An exposed β-strand lying beside a helix poses two chemical problems for a binder: backbone groups need hydrogen-bond partners, and the surrounding side chains range from small and nonpolar to long and charged. The target here is an Ohr family peroxiredoxin from Enterococcus faecium, and the binder is a 66-residue miniprotein. All structures and the effects of all mutations are computed, not measured.

Target sequence: IDRPGIHSEGTNPEQLFAAGYASCFNGAVQHMLEENNIESDSEVKARVSLFQLEDGGYRIGVVLEVSLPGLEKDQAEKIAEEAHAFCPYSKATRGNIDVEVTIVE

Starting binder: GLEIVGFRYEPGRNRLAFLFIVRDRKGNPRYVVFVFSYEEDENGNVTYEVTVRVARELDESLLELL

Modelled complex:
Amino acid sequence: IDRPGIHSEGTNPEQLFAAGYASCFNGAVQHMLEENNIESDSEVKARVSLFQLEDGGYRIGVVLEVSLPGLEKDQAEKIAEEAHAFCPYSKATRGNIDVEVTIVE
Amino acid sequence: GLEIVGFRYEPGRNRLAFLFIVRDRKGNPRYVVFVFSYEEDENGNVTYEVTVRVARELDESLLELL
């Protein structure tokens, strides 16, 4: 990959999960915009944190920060909510890990 | 198709960005930027961040993201 050599860094599953989720969620956002006859650029940042459990295992947390320039905040929040219901990654994680979706300016 | 147009690597800022062109079902281009970055706090905890921006125009705002 782009950074050579270090197995732990070059194969970090959390980065791959973040890339997949951000991409999938952005696609879901664009789909919801199209369903509502809205044209807008969209930006999704997936922030993935890793934290250790008491048994020594690990769990992830996700924050999805969504920017929809030109939409009012309440409209953007509605689009993001619809995208969250639509997105396969959101369906896969619901009820299991914490995923926070927020609108950012 | 996915067309890779460019990239920017800033190792001192823990940042790597890619720019792609993707065509929608109508043949219209979409410009997609991926930004991979991470932050480490004082205790060594790492948060991985991936930003994906989809734009209809390759403009100065999009280029500044790279």
């Amino acid at each position: 990959i782009d950074r050579p050599g270090i197995h732990s860094e070059g194969t970090n599953p959390e980065q791959l999960f973040a890339a997949g989720y951000a991409s999938c969620f952005n696609g879901a956002v664009q789909h919801m915009l199209e369903e509502n006859n809205i044209e807008s650029d969209s930006e999704v940042k997936a922030r993935v944190s890793l934290f250790q459990l008491e048994d020594g295992g690990y769990r992830i947390g996700v924050v999805l920060e969504v920017s929809l320039p030109g939409l009012e905040k309440d409209q953007a929040e509605k689009i993001a909510e619809e995208a969250h219901a639509f997105c396969p990654y959101s369906k896969a994680t619901r009820g299991n890990i914490d995923v926070e979706v927020t609108i950012v300016e | 198709g996915l067309e890779i147009v460019g990239f920017r690597y800033e190792p001192g800022r823990n940042r790597l960005a890619f720019l792609f062109i993707v065509r929608d079902r109508k043949g219209n281009p979409r410009y997609v930027v991926f930004v991979f970055s991470y932050e480490e706090d004082e205790n060594g905890n790492v948060t991985y961040e991936v930003t994906v921006r989809v734009a209809r125009e390759l403009d100065e705002s999009l280029l500044e993201l790279l």

Initially, the binder's third strand pairs with the target's strand, with backbone hydrogen bonds from binder Tyr48, Val50, Val52 and Val54 to target Val48, Ala46, Val44 and Ser42, respectively. Each trial mutates the binder and is compared with the reference, the best design up to that point.

## Trial 1: positions 49 and 65

Variant Glu49→Tyr/Leu65→Arg is predicted to behave as a compromised binder. In the reference, Glu49 on the pairing strand forms a salt bridge with target Arg47, while helical Leu65 grazes target Glu43. The variant has no reliable pose. Tyrosine may be too bulky here, but the two effects cannot be separated.

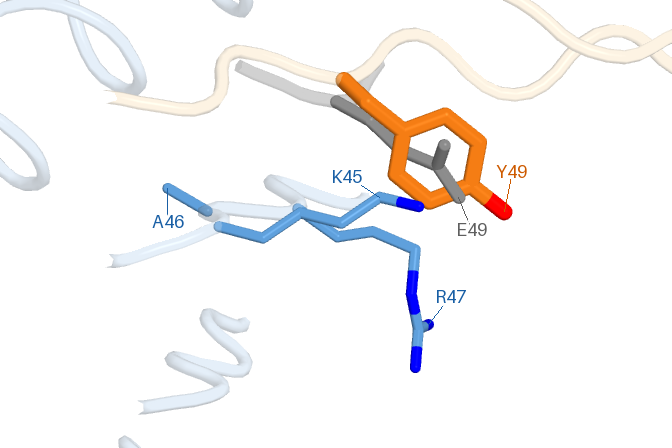
Binder Glu49→Tyr beside target Lys45, Ala46 and Arg47, with the old side chain gray, the new one orange and target residues blue. Here and below, any dashes link polar atoms that lie close in one sampled model; only those that persist from model to model count as bonds in the text.

## Trial 2: positions 50 and 51

For Val50→Tyr/Thr51→Met, binding probably deteriorates. Val50 rests on the target's helical Ala18 and Ala19, and Thr51 lies against target Glu43 and Lys45. No dependable arrangement emerges. Both mutations remove β-branched residues, which favor strands, and tyrosine may crowd the helix.

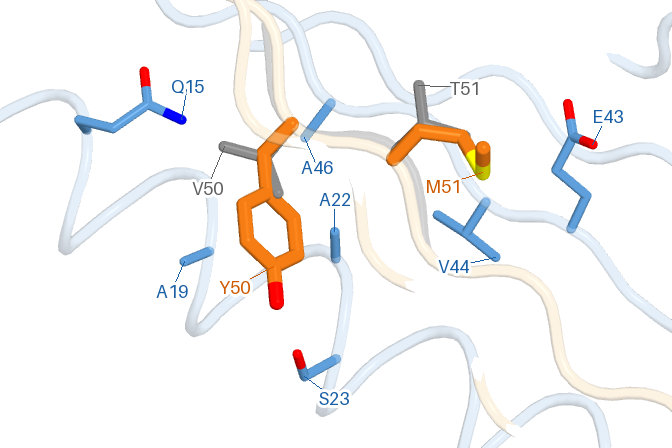
Val50→Tyr and Thr51→Met near target Ala19, Ala22, Glu43 and Val44.

## Trial 3: positions 36 and 55

The Phe36→Gly/Ala55→Val variant is expected to bind far less strongly than the reference. Phe36, on the second strand, covers target Ala19, whereas Ala55 only brushes target Asp41. The new placement is uncertain. Glycine plausibly both removes nonpolar cover and loosens the binder's sheet.

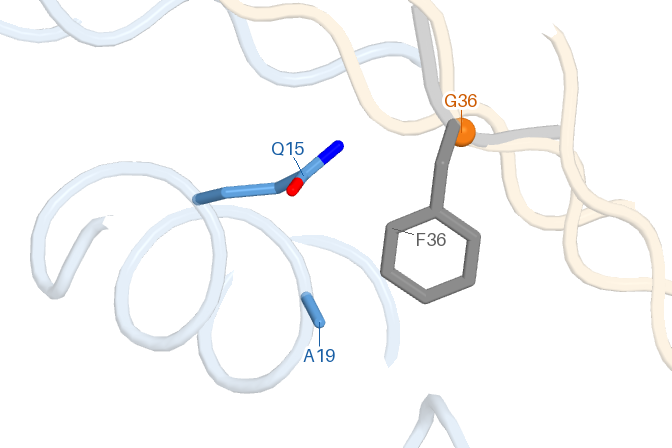
Phe36→Gly near target Gln15 and Ala19.

## Trial 4: positions 34 and 51

With Phe34→Ser and Thr51→Asp, the binder is predicted to underperform the reference. The mutations remove a second-strand ring from target Ser23 and introduce an acid where Thr51 meets target Glu43. Lost packing or charge repulsion could be responsible, though no clear pose is available to tell.

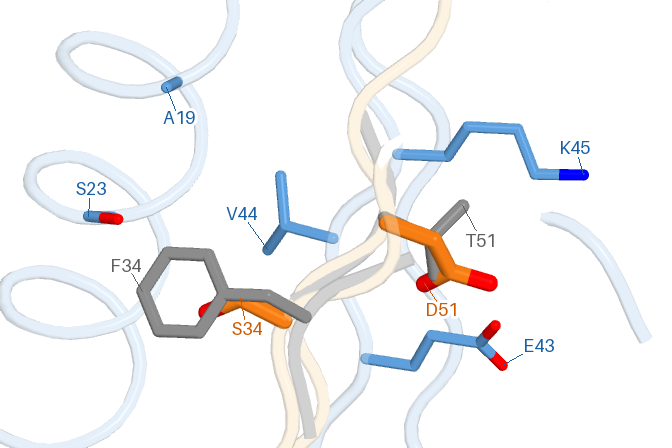
Thr51→Asp and Phe34→Ser near target Ser23, Glu43 and Lys45.

## Trial 5: positions 16 and 54

Variant Leu16→Lys/Val54→Ile behaves as an improved binder in the prediction. Position 16, on the first strand, has no persistent target contact before or after. Ile54 keeps valine's backbone pairing and its packing against target Asn26 and Gln30, and its extra carbon may fill that space better. Binder Arg56 gains a salt bridge to target Glu39, while binder Val52 loses packing on target Asn26. Both mutations enter the reference.

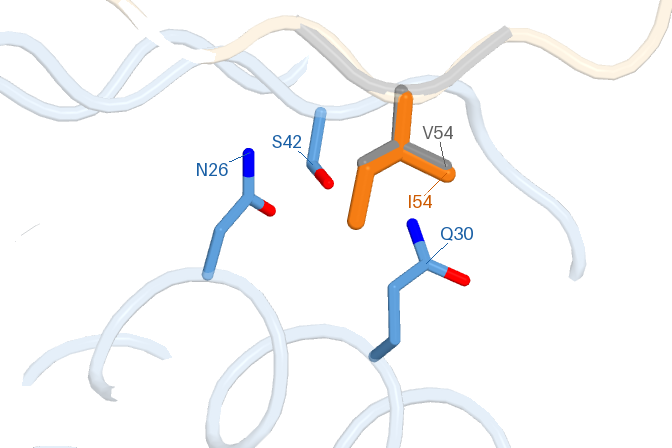
Val54→Ile beside target Asn26, Gln30 and Ser42.

## Trial 6: positions 36, 51 and 53

For Phe36→Met/Thr51→Asp/Arg53→Ser, predicted binding deteriorates sharply. Phe36 covers target Gln15 and Ala19 in the reference, and Arg53 forms a salt bridge with target Glu43. The variant cannot be placed reliably. Removing that positive charge while adding an acid at neighboring position 51 likely suits Glu43 poorly.

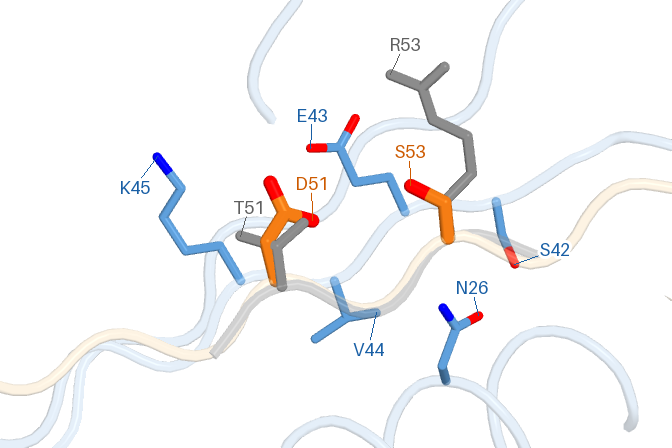
Thr51→Asp and Arg53→Ser near target Ser42, Glu43 and Lys45.

## Trial 7: positions 16 and 56

The Lys16→Arg/Arg56→Glu variant is computed to bind much less strongly than the reference. Lys16 has no lasting target contact, but loop residue Arg56 forms salt bridges with target Glu39 and Asp41. Although the pose is unresolved, reversing the charge beside two acids is the likelier cause.

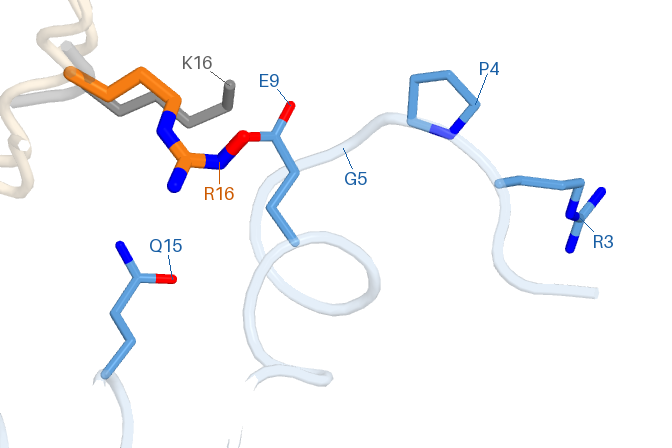
Lys16→Arg near target Arg3, Pro4, Glu9 and Gln15.

## Trial 8: positions 48 and 54

With Tyr48→Asn and Ile54→Ser, the binder is expected to fall far below the reference. Tyr48 hydrogen-bonds to target Asn12 and lies against Asn12, Glu14 and Gln15, while Ile54 meets target Asn26 and Gln30. No settled pose results. Small polar replacements probably strip packing from both ends of the paired strand.

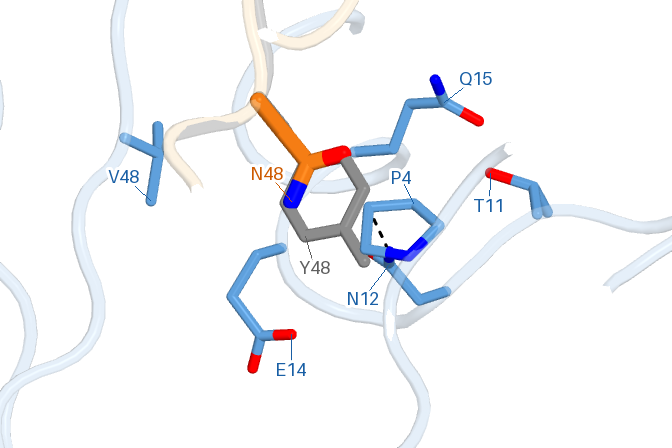
Tyr48→Asn near target Asn12, Glu14, Gln15 and Val48.

## Trial 9: positions 11, 36, 55 and 56

Variant Pro11→Gln/Phe36→Tyr/Ala55→Lys/Arg56→Asn is modelled as a severely compromised binder. Loop residue Pro11 has no regular target contact, and Ala55 has little. Tyrosine adds a hydroxyl to the ring over target Ala19, and asparagine removes the charge facing target Glu39 and Asp41. With four mutations and an uncertain pose, the cause remains open.

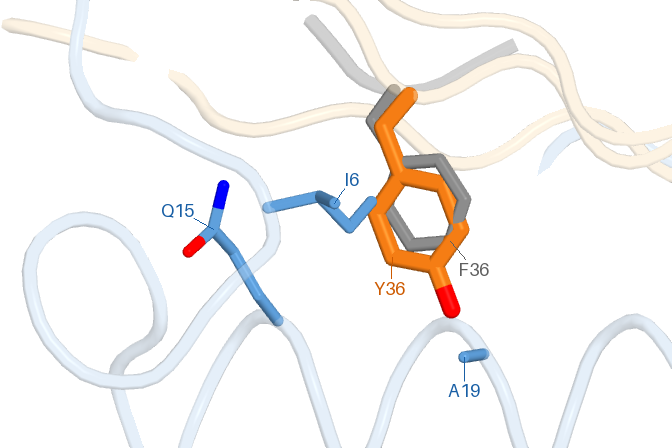
Phe36→Tyr near target Ile6, Gln15 and Ala19.

## Trial 10: positions 16 and 49

For Lys16→Phe/Glu49→Arg, binding probably deteriorates greatly. Phenylalanine replaces a lysine with no steady contact, and arginine replaces the salt-bridge partner of target Arg47. The variant finds no trustworthy pose. Repulsion from target Arg47 and nearby Lys45 is a reasonable explanation.

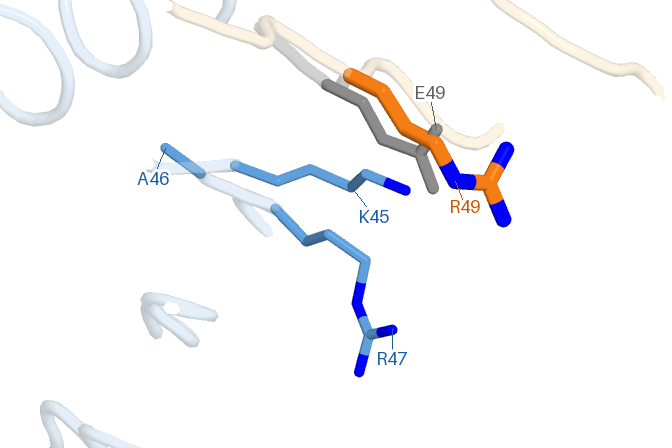
Glu49→Arg beside target Lys45, Ala46 and Arg47.

## Trial 11: positions 7 and 47

The Phe7→Gln/Thr47→Ile variant is predicted to bind more strongly than the reference. Loop position 7 makes no consistent target contact in either form. Ile47 gives up threonine's hydrogen bond to target Ser49 but still lies against target Arg47, whose aliphatic stem may suit a nonpolar neighbor. Binder Glu49 gains packing on target Lys45, and binder Arg53 gains a salt bridge to target Asp41. Both mutations are carried forward.

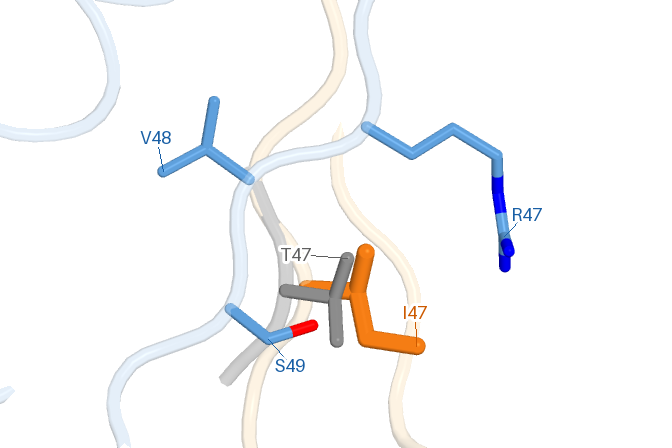
Thr47→Ile beside target Arg47, Val48 and Ser49.

## Trial 12: positions 55 and 56

With Ala55→Asn and Arg56→His, predicted binding tracks the reference closely. Asn55 contacts target Asp41 more fully than alanine does. His56 loses the salt bridge to target Glu39 but keeps the packing there and the backbone bond to Asp41, adding another hydrogen bond to Asp41. Binder Arg53 loses its bridge to Asp41. The new contacts may offset the lost ones, and the reference stands.

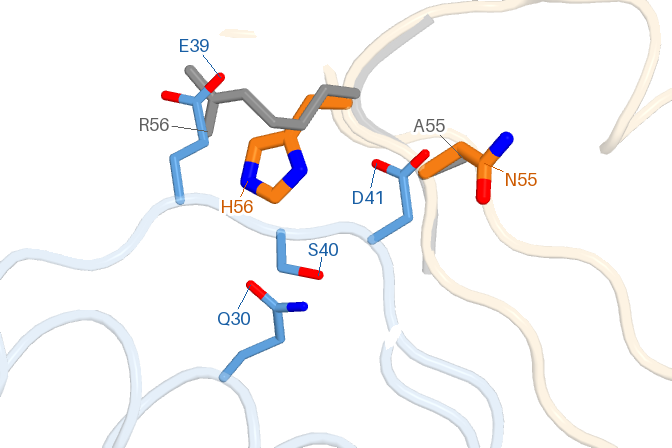
Arg56→His and Ala55→Asn near target Glu39, Ser40 and Asp41.

## Trial 13: positions 2, 46 and 49

Variant Leu2→Arg/Val46→Pro/Glu49→Val is expected to behave as an improved binder. Loop position 2 remains without stable target contact. Where Val46 grazes target Val48, Pro46 forms a backbone hydrogen bond with target Leu50, extending the pairing. Val49 retains packing on target Lys45 and Arg47 without the salt bridge, which is therefore dispensable in this combination. Its compact, strand-favoring shape may fit better than tyrosine or arginine.

Elsewhere, binder Arg25 gains a bridge to target Glu34 and binder Val52 meets target Ser23, while binder Thr51 and Arg53 lose contacts with target Lys45 and Asp41, respectively. All three mutations join the reference.

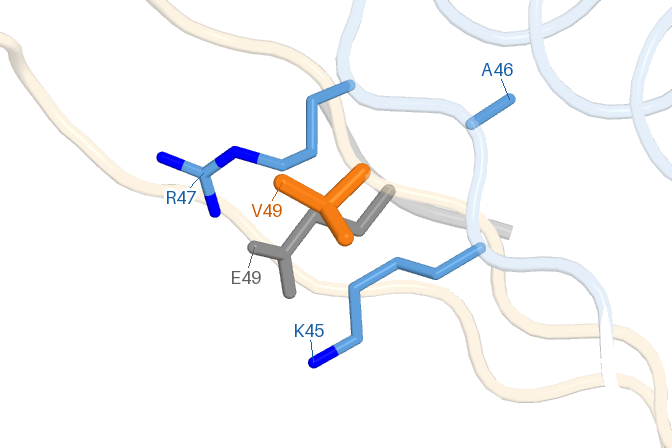
Glu49→Val beside target Lys45, Ala46 and Arg47.

## Trial 14: positions 45, 52 and 55

For Asn45→Lys/Val52→Ile/Ala55→Glu, binding probably weakens. Lys45 abandons asparagine's contact with target Phe51. Ile52 keeps its backbone bonds and its contact with target Ala22, but trades packing on target Ser23 for Asn26. Glu55 brings a like charge close to target Asp41. Although binder Thr51 regains target Lys45, binder Pro46 loses its pairing and binder Arg25 its salt bridge. Fraying at one end of the strand and repulsion at the other could both contribute.

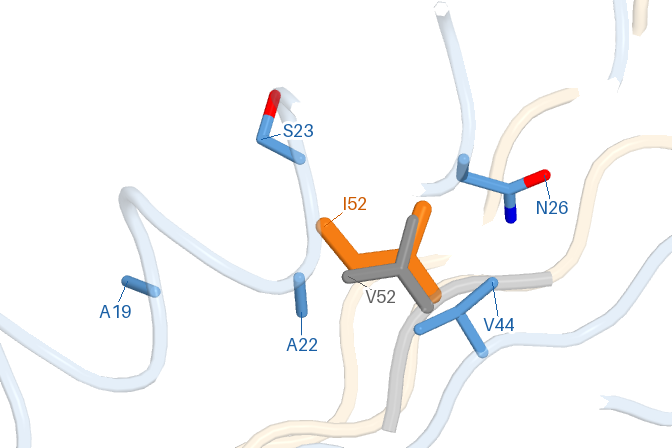
Val52→Ile near target Ala22, Ser23, Asn26 and Val44.

## Trial 15: positions 4, 28, 29 and 37

The Ile4→Leu/Asn28→Arg/Pro29→Leu/Ser37→Glu variant is computed to bind more strongly than the reference. None of the original residues contacts the target steadily, nor do Leu4 and Leu29. On the second strand, Glu37 grazes target Lys45 and Arg28 forms a salt bridge with target Glu34. Binder Lys26 replaces Arg25 as another partner of that acid, while binder Arg56 loses packing on target Glu39. Added charge pairing plausibly helps, and all four mutations are retained.

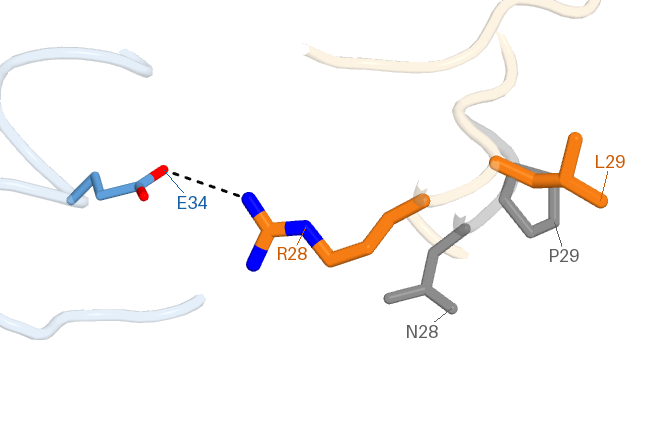
Asn28→Arg and Pro29→Leu near target Glu34.

## Trial 16: positions 37 and 53

With Glu37→Ala and Arg53→Val, the binder is predicted to underperform the reference by a wide margin. Glu37 makes only marginal contact with target Lys45, whereas Arg53 both lies against target Glu43 and pairs with its charge. No convincing pose is obtained. Together with trial 6, this suggests that the arginine matters, although it is never mutated alone.

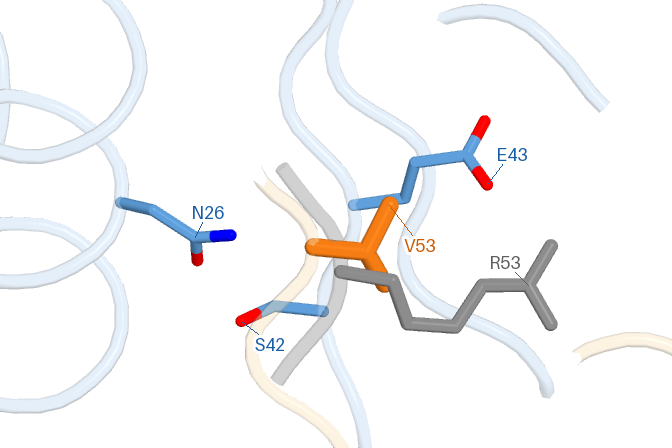
Arg53→Val near target Asn26, Ser42 and Glu43, with the variant laid onto the earlier design's pose.

## Trial 17: positions 16 and 62

Variant Lys16→Ile/Leu62→Val is modelled as a binder equivalent to the reference. Ile16 makes a new nonpolar contact with target Ile6, while helical position 62 still has no steady partner on the target. Binder Arg53 regains its bridge to target Asp41, and binder Val52 leaves target Ser23. These changes bring no evident net benefit, and neither mutation is kept.

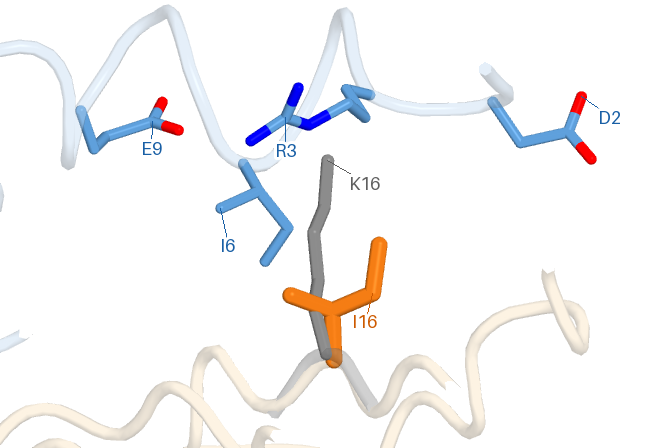
Lys16→Ile near target Asp2, Arg3, Ile6 and Glu9.

## Trial 18: positions 26 and 41

For Lys26→His/Asp41→Phe, predicted binding deteriorates sharply. In its loop, His26 exchanges lysine's salt bridge to target Glu34 for a hydrogen bond and packing, while binder Arg25 resumes bridging that acid. On the second strand, Phe41 loses the aspartate's light contact with target Phe51. Binder Asn45 also leaves Phe51, and binder Pro46 unpairs from target Leu50. As in trial 14, disruption at this end of the strand may contribute.

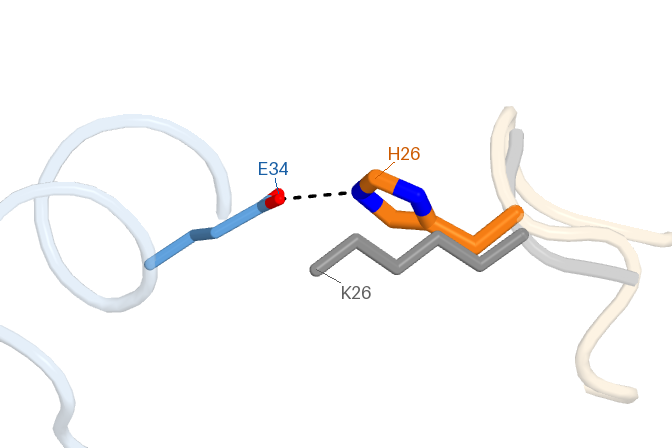
Lys26→His beside target Glu34.

## Trial 19: positions 10, 16 and 64

The Glu10→Asp/Lys16→Ile/Glu64→Gly variant is expected to bind about as strongly as the reference. Loop position 10 and helical position 64 lack persistent target contacts before and after. Ile16 now rests on target Pro4, and binder Tyr48 recovers its hydrogen bond to target Asn12. The shifting partner of Ile16 suggests a loose, peripheral contact. The reference is unchanged.

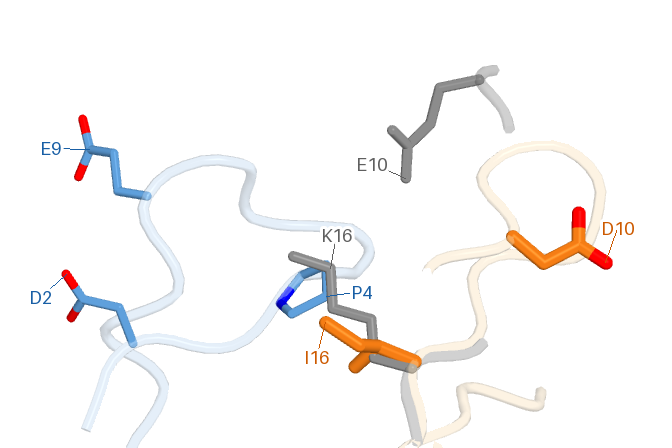
Lys16→Ile and Glu10→Asp near target Asp2, Pro4 and Glu9.

## What the predictions favor

The best design is that of trial 15, which also carries the mutations of trials 5, 11 and 13. Its modelled interface is confident, and it is predicted to bind far better than the starting design.

Final binder: GRELVGQRYEPGRNRKAFLFIVRDRKGRLRYVVFVFEYEEDENGNPIYVVTVRIARELDESLLELL

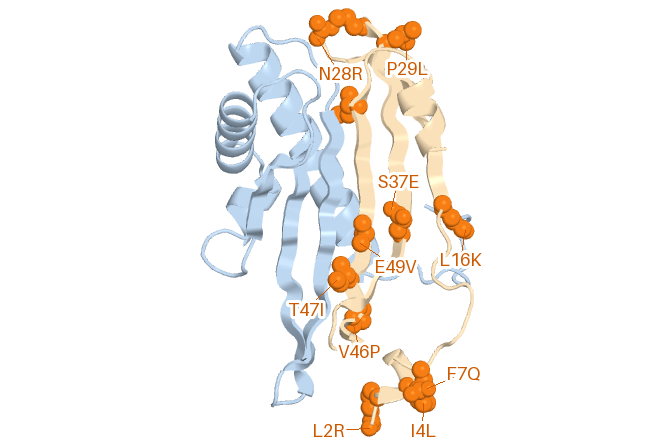
The whole final complex, with the target pale blue, the binder pale orange and side chains that differ from the start as orange spheres.

Because mutations always come in groups, individual preferences remain inferences. The predictions favor a binder strand paired along the target from Ser42 to Leu50, with Pro46 supplying the last backbone bond and Asn45 lying against target Phe51. Toward the target's helices, they favor aromatic residues at binder positions 34, 36 and 48, compact valines at 50 and 52, and isoleucine at 54. Nonpolar, β-branched residues at binder positions 47 and 49 suit the stems of target Arg47 and Lys45.

Around this core, the favored charges complement the target. Binder Arg53 meets target Glu43, binder Lys26 and Arg28 meet target Glu34, and binder Glu39 meets target Arg47. Binder position 56 faces target Glu39 and Asp41 and takes arginine, or histidine when accompanied by Asn55.

The predictions argue against acids at binder positions 51, 55 and 56, arginine at 49, tyrosine at 49 or 50, and shrinking the aromatic residues or Arg53. They also disfavor changes that unpair the strand from target Leu50.